# Mutating a minibinder against PhnN

The target was ribose 1,5-bisphosphate phosphokinase PhnN from Rhodospirillales.

Target sequence: MTRGTLFLVTGASGSGKDSIIEAARQALGGDSAFAFPRRYVTRPGAAAGEDYVPVSPEAFRAMDARGDFALTWEAHGLAYGVPSSIEESLAEGRSVIVNVSRTVIDTARRRHSPVRVLVIHAPPEVLAERLRRRGRESAAEIAERLRGAAVPPPEGDDVTVIDNSGPLANAVERFLGALKEARPVPAG

Starting binder sequence: QNPFLRSYYKHWIKFVKKLLKEAKKNGKGSDEYKDILKPILKQLKKYQKKFDSDDDDDDDDDDDD

Modelled complex:
Amino acid sequence: MTRGTLFLVTGASGSGKDSIIEAARQALGGDSAFAFPRRYVTRPGAAAGEDYVPVSPEAFRAMDARGDFALTWEAHGLAYGVPSSIEESLAEGRSVIVNVSRTVIDTARRRHSPVRVLVIHAPPEVLAERLRRRGRESAAEIAERLRGAAVPPPEGDDVTVIDNSGPLANAVERFLGALKEARPVPAG
Amino acid sequence: QNPFLRSYYKHWIKFVKKLLKEAKKNGKGSDEYKDILKPILKQLKKYQKKFDSDDDDDDDDDDDD
């Protein structure tokens, strides 16, 4: 039986990764070979337009203690969890697509096989231009946002880079192609 | 080793250097702006050096201006 692939999607803020994931989910809607689980996040109150399950820090800790998360990380005072239900999906041969911090990629690689890492990339000129088009930020605020974007992407034989410097549709097409590629992941 | 990462560091470094050069020209950038960009450039050079490292004994050669 062929186990499903865990696709770890990462990329800088402003790279368009959430838009690409949502477009891919819509294009694959109803295809039981793919699962797009929601993350659990300890952000107070539901944020409009965000695709996650909000939980209190107390509930998050209880869920974590019970083993309800396959992966967890912290960023900006918040905790994030990927539900352990992905393990059932993968065992059934379904591929799982989830947006994660680069900090958990090595942990995920150790715990799951096969794993593919999809890096959503936009060059710095494109990121800066997207910020400028918003028209409300000072040059210093834009520079600060670039600081967060300058962190280098993960490495590995399991990494595919998806360029999103142009039309979103092109990046989505490449992203879907990567999801549908049925190749064994070499040990490594 | 990784052609994407080699190009990534080179491109980011070139871009941040360009922003710093433009900020110095005709007094265009604020001190705050430059104070944010300089550490970014320093960190990118550090990442690039680690990526391209021939050995782990390289001296700290990132000098502030």

All structures and binding effects described here were computed from models of the complex, not measured.

## 1. E32R

Glu32, in the binder's second helix, rested against Ala140 of the target. Reversing its charge with E32R was predicted to be neutral, and the starting design remained the incumbent, or best design so far. Arg32 made the same contact, presumably because an alanine offers no charge for either side chain to pair with.

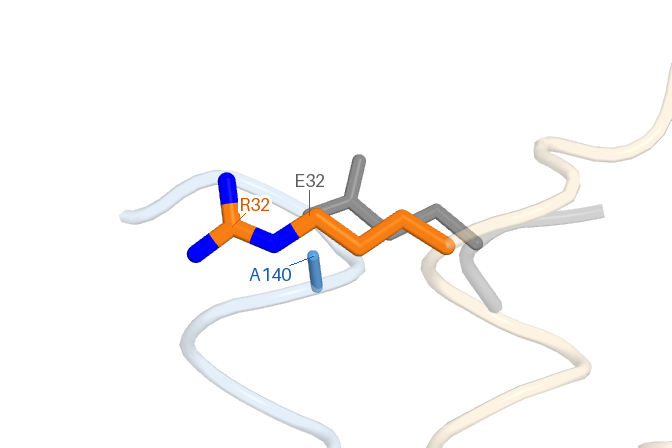
E32R beside target Ala140, with the old side chain in gray, the new one in orange and target residues in blue. These views use one predicted model apiece and draw its polar contacts as dashes; the text counts only contacts that most of the models share.

## 2. Y8R and L44Y

Tyr8, in the binder's first helix, lay against target His121, Pro152 and Pro153 and hydrogen-bonded to the backbone of Ala149, Ala150 and Val151. Leu44, in the second helix, only grazed target Ala150. The variant combining Y8R and L44Y was predicted to bind far worse. It could not be placed reliably on the target. A flexible, charged arginine may have been a poor substitute for a ring beside prolines, although the larger residue at 44 could also have interfered.

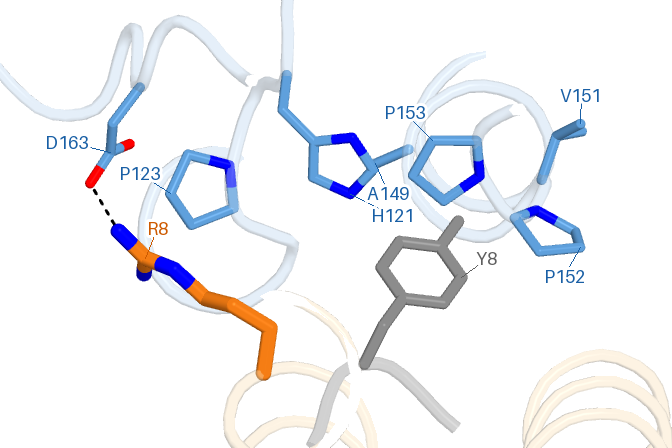
Y8R among target residues including His121, Val151, Pro152 and Pro153.

## 3. F15K and Y47F

The binder's Phe15 covered Pro124, Glu125 and Ala128 on a target helix, while its Tyr47 touched Pro152 in a target loop. Together, F15K and Y47F were predicted to be strongly deleterious, leaving no dependable binding geometry. Trading a nonpolar ring for lysine seemed a likelier cause than removing a hydroxyl, but the two were not separated.

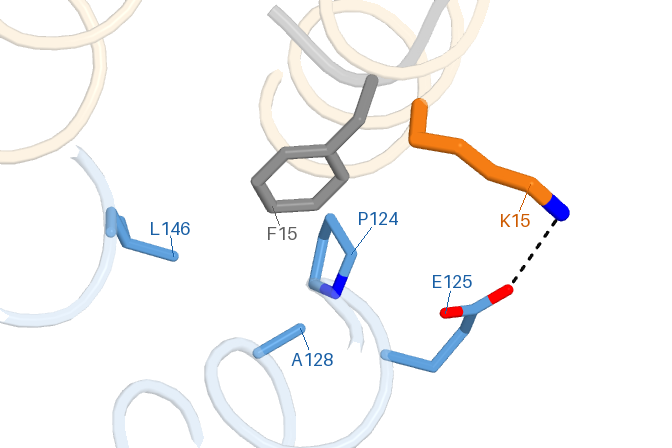
F15K with target Pro124, Glu125, Ala128 and Leu146.

## 4. N2F

Asn2, in the loop at the binder's N-terminus, brushed target Glu155. N2F was predicted to impair binding. Phe2 found no lasting contact with the target. A nonpolar ring may have suited this position near a carboxylate poorly, though so faint an original contact explained little.

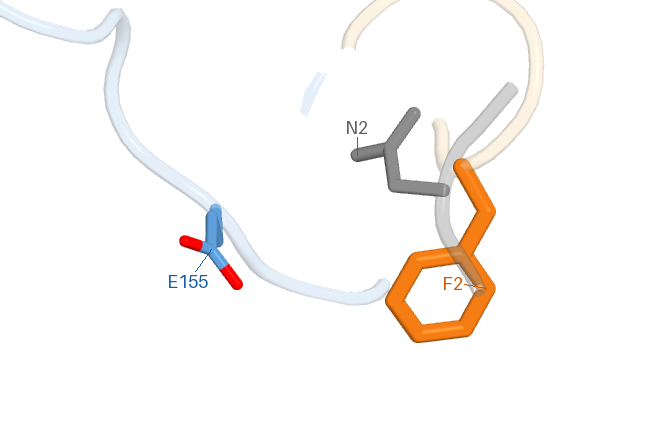
N2F and target Glu155.

## 5. Y9I and F15V

Y9I replaced the binder ring that leaned on target Pro152, and F15V the one that covered Pro124, Glu125 and Ala128. The pair was computed to be highly unfavorable, and the model of the complex became uncertain. Both new residues were smaller and β-branched, so lost surface coverage or a less stable first helix could have been responsible.

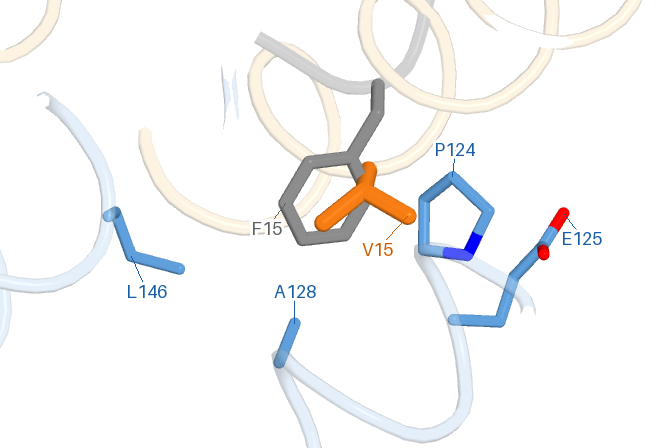
F15V near target Pro124, Glu125, Ala128 and Leu146.

## 6. H11K and Y47V

The binder's His11 touched target Pro124 and hydrogen-bonded to Glu125, and its Tyr47 met Pro152. Combining H11K with Y47V was predicted to be very harmful. No trustworthy arrangement of the two proteins emerged. Lysine could in principle have paired with Glu125, which cast some suspicion on the short valine at 47, but neither mutation was tested alone.

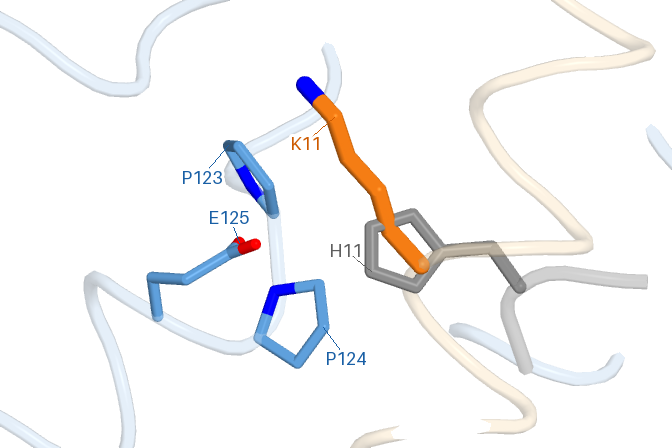
H11K alongside target Pro123, Pro124 and Glu125.

## 7. F4K and I40A

Phe4 of the binder sat against Pro153 and the strand residues His121 and Val161 of the target, while Ile40 lay along target Arg147. With F4K and I40A, the design was predicted to bind much worse, and its position on the target was left in doubt. Putting a charge on the largely nonpolar patch under Phe4 was a plausible cause, as was cutting residue 40 back to a methyl group.

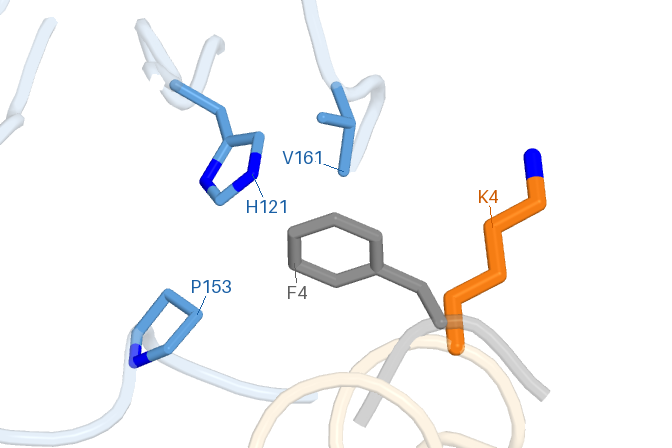
F4K, overlaid on the incumbent's pose, with target His121, Pro153 and Val161.

## 8. H11R and I40W

H11R altered the binder residue that touched target Pro124 and hydrogen-bonded to Glu125, and I40W enlarged the one beside Arg147. Their joint effect was predicted to be neutral. Arg11 formed a salt bridge with Glu125 and touched Pro123 and Pro124. Trp40 spread over target Leu146, Arg147 and Ala150, and the binder's Phe15 reached Leu146.

Elsewhere, the binder's Tyr8, Trp12 and Leu37 lost contact with target Pro152, Ala149 and Ala143, respectively. The gains may therefore have been offset by a poorer fit nearby, and neither mutation was kept.

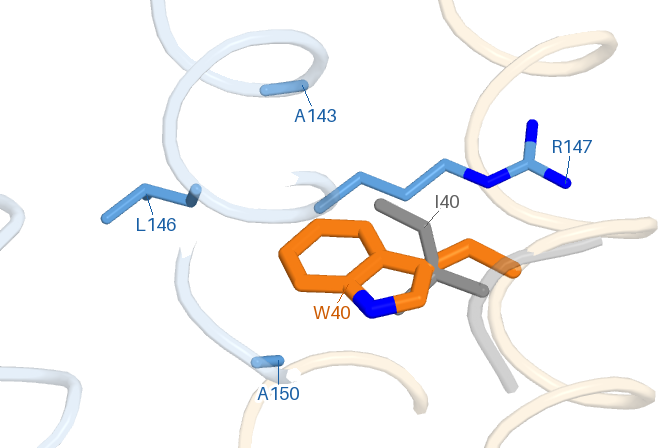
I40W with target Ala143, Leu146, Arg147 and Ala150.

## 9. L5V and Y8A

The binder's Leu5 contacted target Pro153 and Glu155, next to Tyr8 with its ring against His121, Pro152 and Pro153 and its hydrogen bonding to the target backbone. Shortening both through L5V and Y8A was predicted to impair binding severely. The variant had no well-defined placement, probably because too little side chain remained to cover the proline-rich loop.

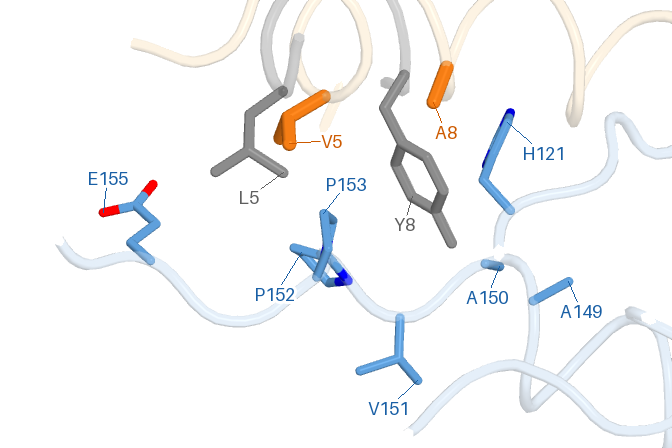
Y8A and L5V near target residues including His121, Pro152, Pro153 and Glu155.

## 10. Y8F and Y33E

Y8F removed the hydroxyl from the binder's Tyr8, which hydrogen-bonded to the backbone of target Ala149 to Val151 and touched His121, Pro152 and Pro153. Y33E replaced a ring resting on target Ala139 and Ala143. This variant was predicted to bind better and became the incumbent.

Phe8 gave up the hydrogen bonding and His121 but nestled against Ala150, Val151, Pro152 and Pro153. Glu33 touched Ala139 and Ala140. Nonpolar packing by the ring at 8 apparently mattered more than its hydroxyl, though the gain could not be assigned to either mutation alone.

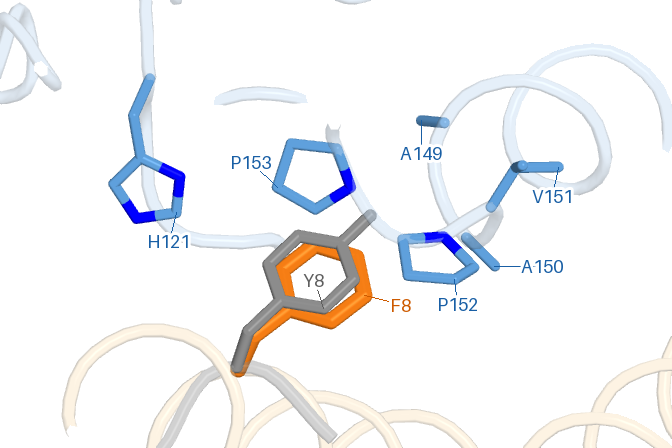
Y8F with target His121 and the stretch from Ala149 to Pro153.

## 11. I40T

Ile40, in the binder's second helix, lay against target Arg147. On its own, I40T was predicted to be beneficial, and it was carried forward. Thr40 kept that contact, and the binder's Ile36 now reached Arg147 as well. The smaller, more polar threonine may have let the arginine settle between the two residues while still supporting it.

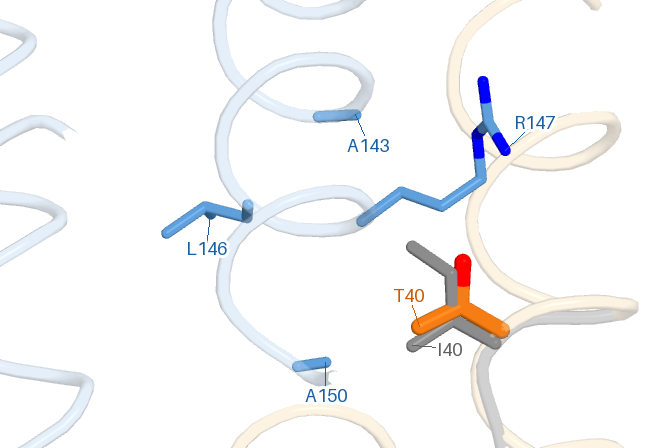
I40T beside target Ala143, Leu146, Arg147 and Ala150.

## 12. H11N and E33Y

In the incumbent, His11 touched target Pro124 and hydrogen-bonded to Glu125, while Glu33 rested on Ala139. H11N was combined with E33Y, which restored the original tyrosine. Binding was predicted to be about the same, so the incumbent stood. Asn11 retained only Pro124, and Tyr33 regained Ala143 alongside Ala139. Unless the effects canceled, neither the bond to Glu125 nor the glutamate at 33 counted for much.

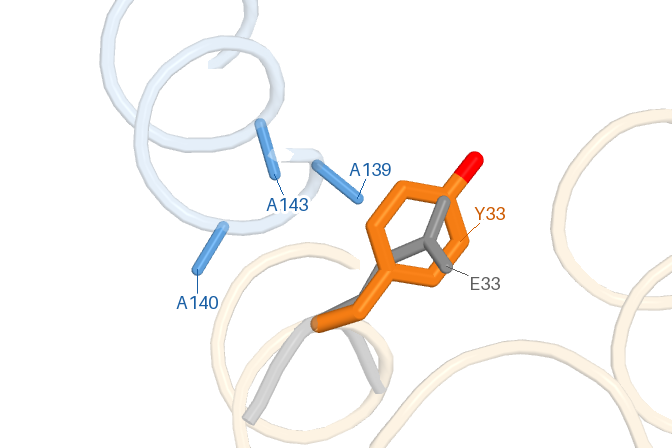
E33Y with target Ala139, Ala140 and Ala143.

## 13. P39A and Q43M

Neither Pro39 nor Gln43, both in the binder's second helix, made persistent contact with the target. P39A and Q43M together were predicted to improve binding, and both passed into the new incumbent. Met43 reached target Ala150 and Val151, Ala39 lightly touched Arg147, and the binder's Glu33 picked up Ala140 again.

Methionine's flexible, nonpolar chain probably suited that small hydrophobic patch. Replacing proline, which lacks a backbone NH, may also have steadied the helix. Their separate contributions remained unknown.

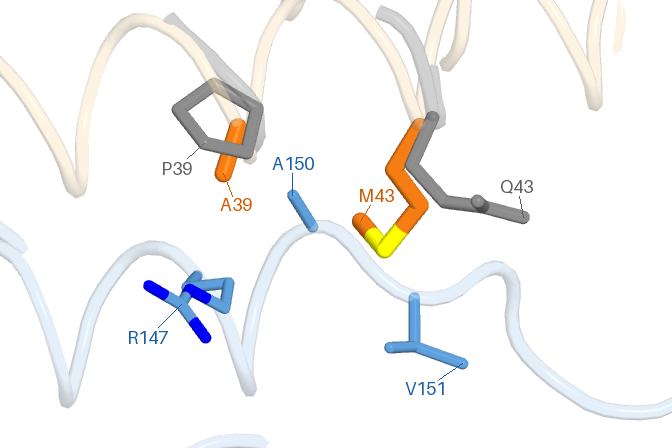
Q43M and P39A with target Arg147, Ala150 and Val151.

## 14. F15I and Y47I

The binder's Phe15 still covered target Pro124, Glu125 and Ala128, and Tyr47 still met Pro152. The double mutation F15I and Y47I was computed to be strongly unfavorable, yielding no credible docked structure. Since isoleucine is hydrophobic too, the result suggested that at least one position needed the breadth or shape of a ring.

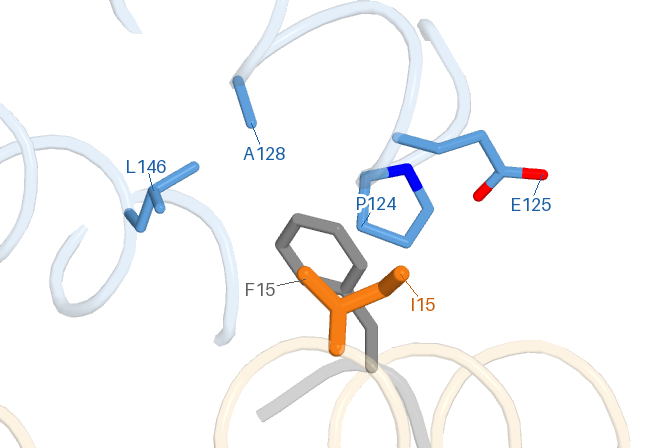
F15I near target Pro124, Glu125, Ala128 and Leu146.

## 15. N2R

By this stage the binder's Asn2 hydrogen-bonded to target Glu155. N2R was predicted to be harmless but no help, and it was not adopted. Despite its complementary charge, Arg2 formed no stable contact. Compared with the earlier phenylalanine, this hinted that polarity mattered more here than a particular bond.

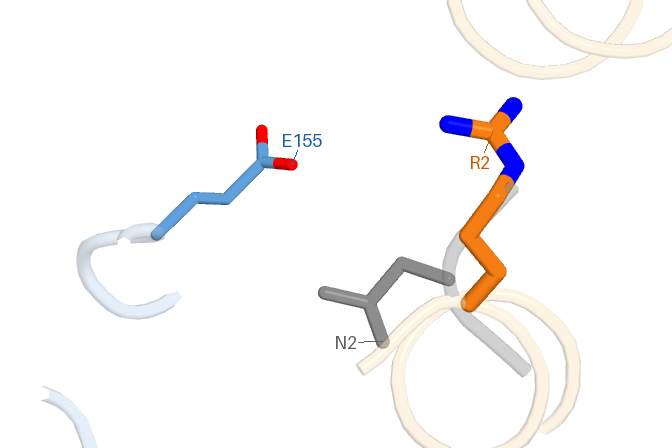
N2R and target Glu155.

## 16. H11N and S53G

H11N again replaced the binder histidine that touched target Pro124 and bonded to Glu125, this time with S53G at a second-helix position that had no regular target contact. The pair was predicted to be neutral, leaving the incumbent in place. Asn11 touched only Pro124, and Gly53 stayed clear of the target. Once more, the bond to Glu125 appeared dispensable.

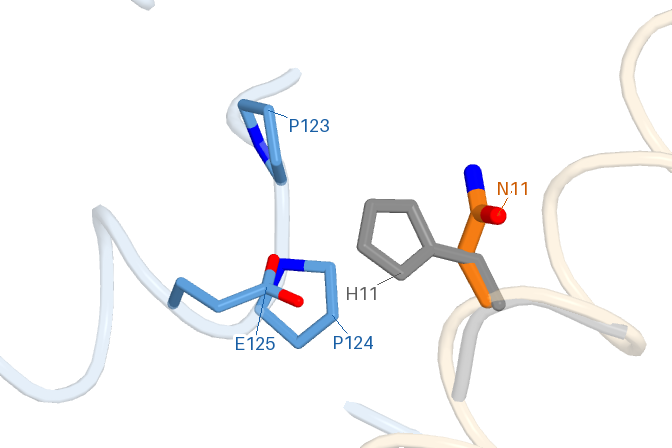
H11N with target Pro123, Pro124 and Glu125.

## What the target wants from a binder

The best design was variant 13, carrying Y8F, Y33E, P39A, I40T and Q43M. It was predicted to bind far better than the starting design, and its interface was modelled with confidence.

Final binder sequence: QNPFLRSFYKHWIKFVKKLLKEAKKNGKGSDEEKDILKATLKMLKKYQKKFDSDDDDDDDDDDDD

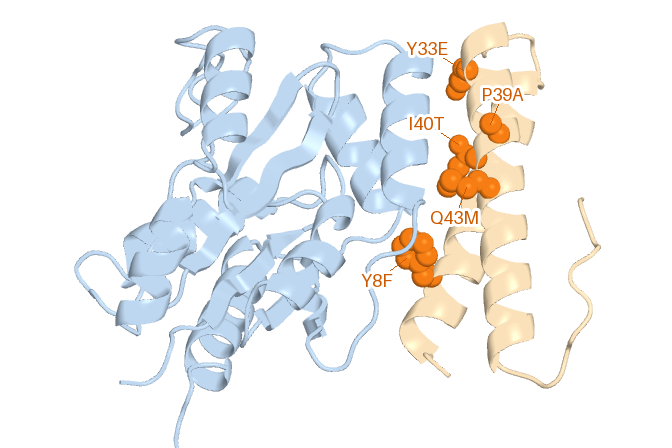
The final complex, with the target in pale blue, the binder in pale orange and the side chains that differ from the start as orange spheres.

The predictions favored broad nonpolar side chains over the target's prolines and alanines. The binder's Phe4, Leu5, Phe8, Tyr9 and Tyr47 surrounded the loop containing target Pro152 and Pro153, while Phe15 covered Pro124 and Ala128. Trp12, never mutated, spanned target Pro124, Leu127, Leu146, Ala149 and Ala150. Position 8 appeared to need a ring but no hydroxyl.

Along the binder's second helix, the predictions favored a modest threonine at 40 beside target Arg147, supported by Ile36. They also favored alanine at 39 paired with methionine at 43, the latter reaching target Ala150 and Val151. Positions 32 and 33 seemed permissive, and an added salt bridge from position 11 to target Glu125 brought no net predicted gain in the variant that formed it.

The models argued against phenylalanine at binder position 2, and against exchanging the rings at 4, 8, 9, 15 and 47 for charged or smaller aliphatic residues. Every variant with such an exchange was predicted to bind far worse, although each carried two mutations, so the evidence was stronger for this aromatic set as a whole than for any one member.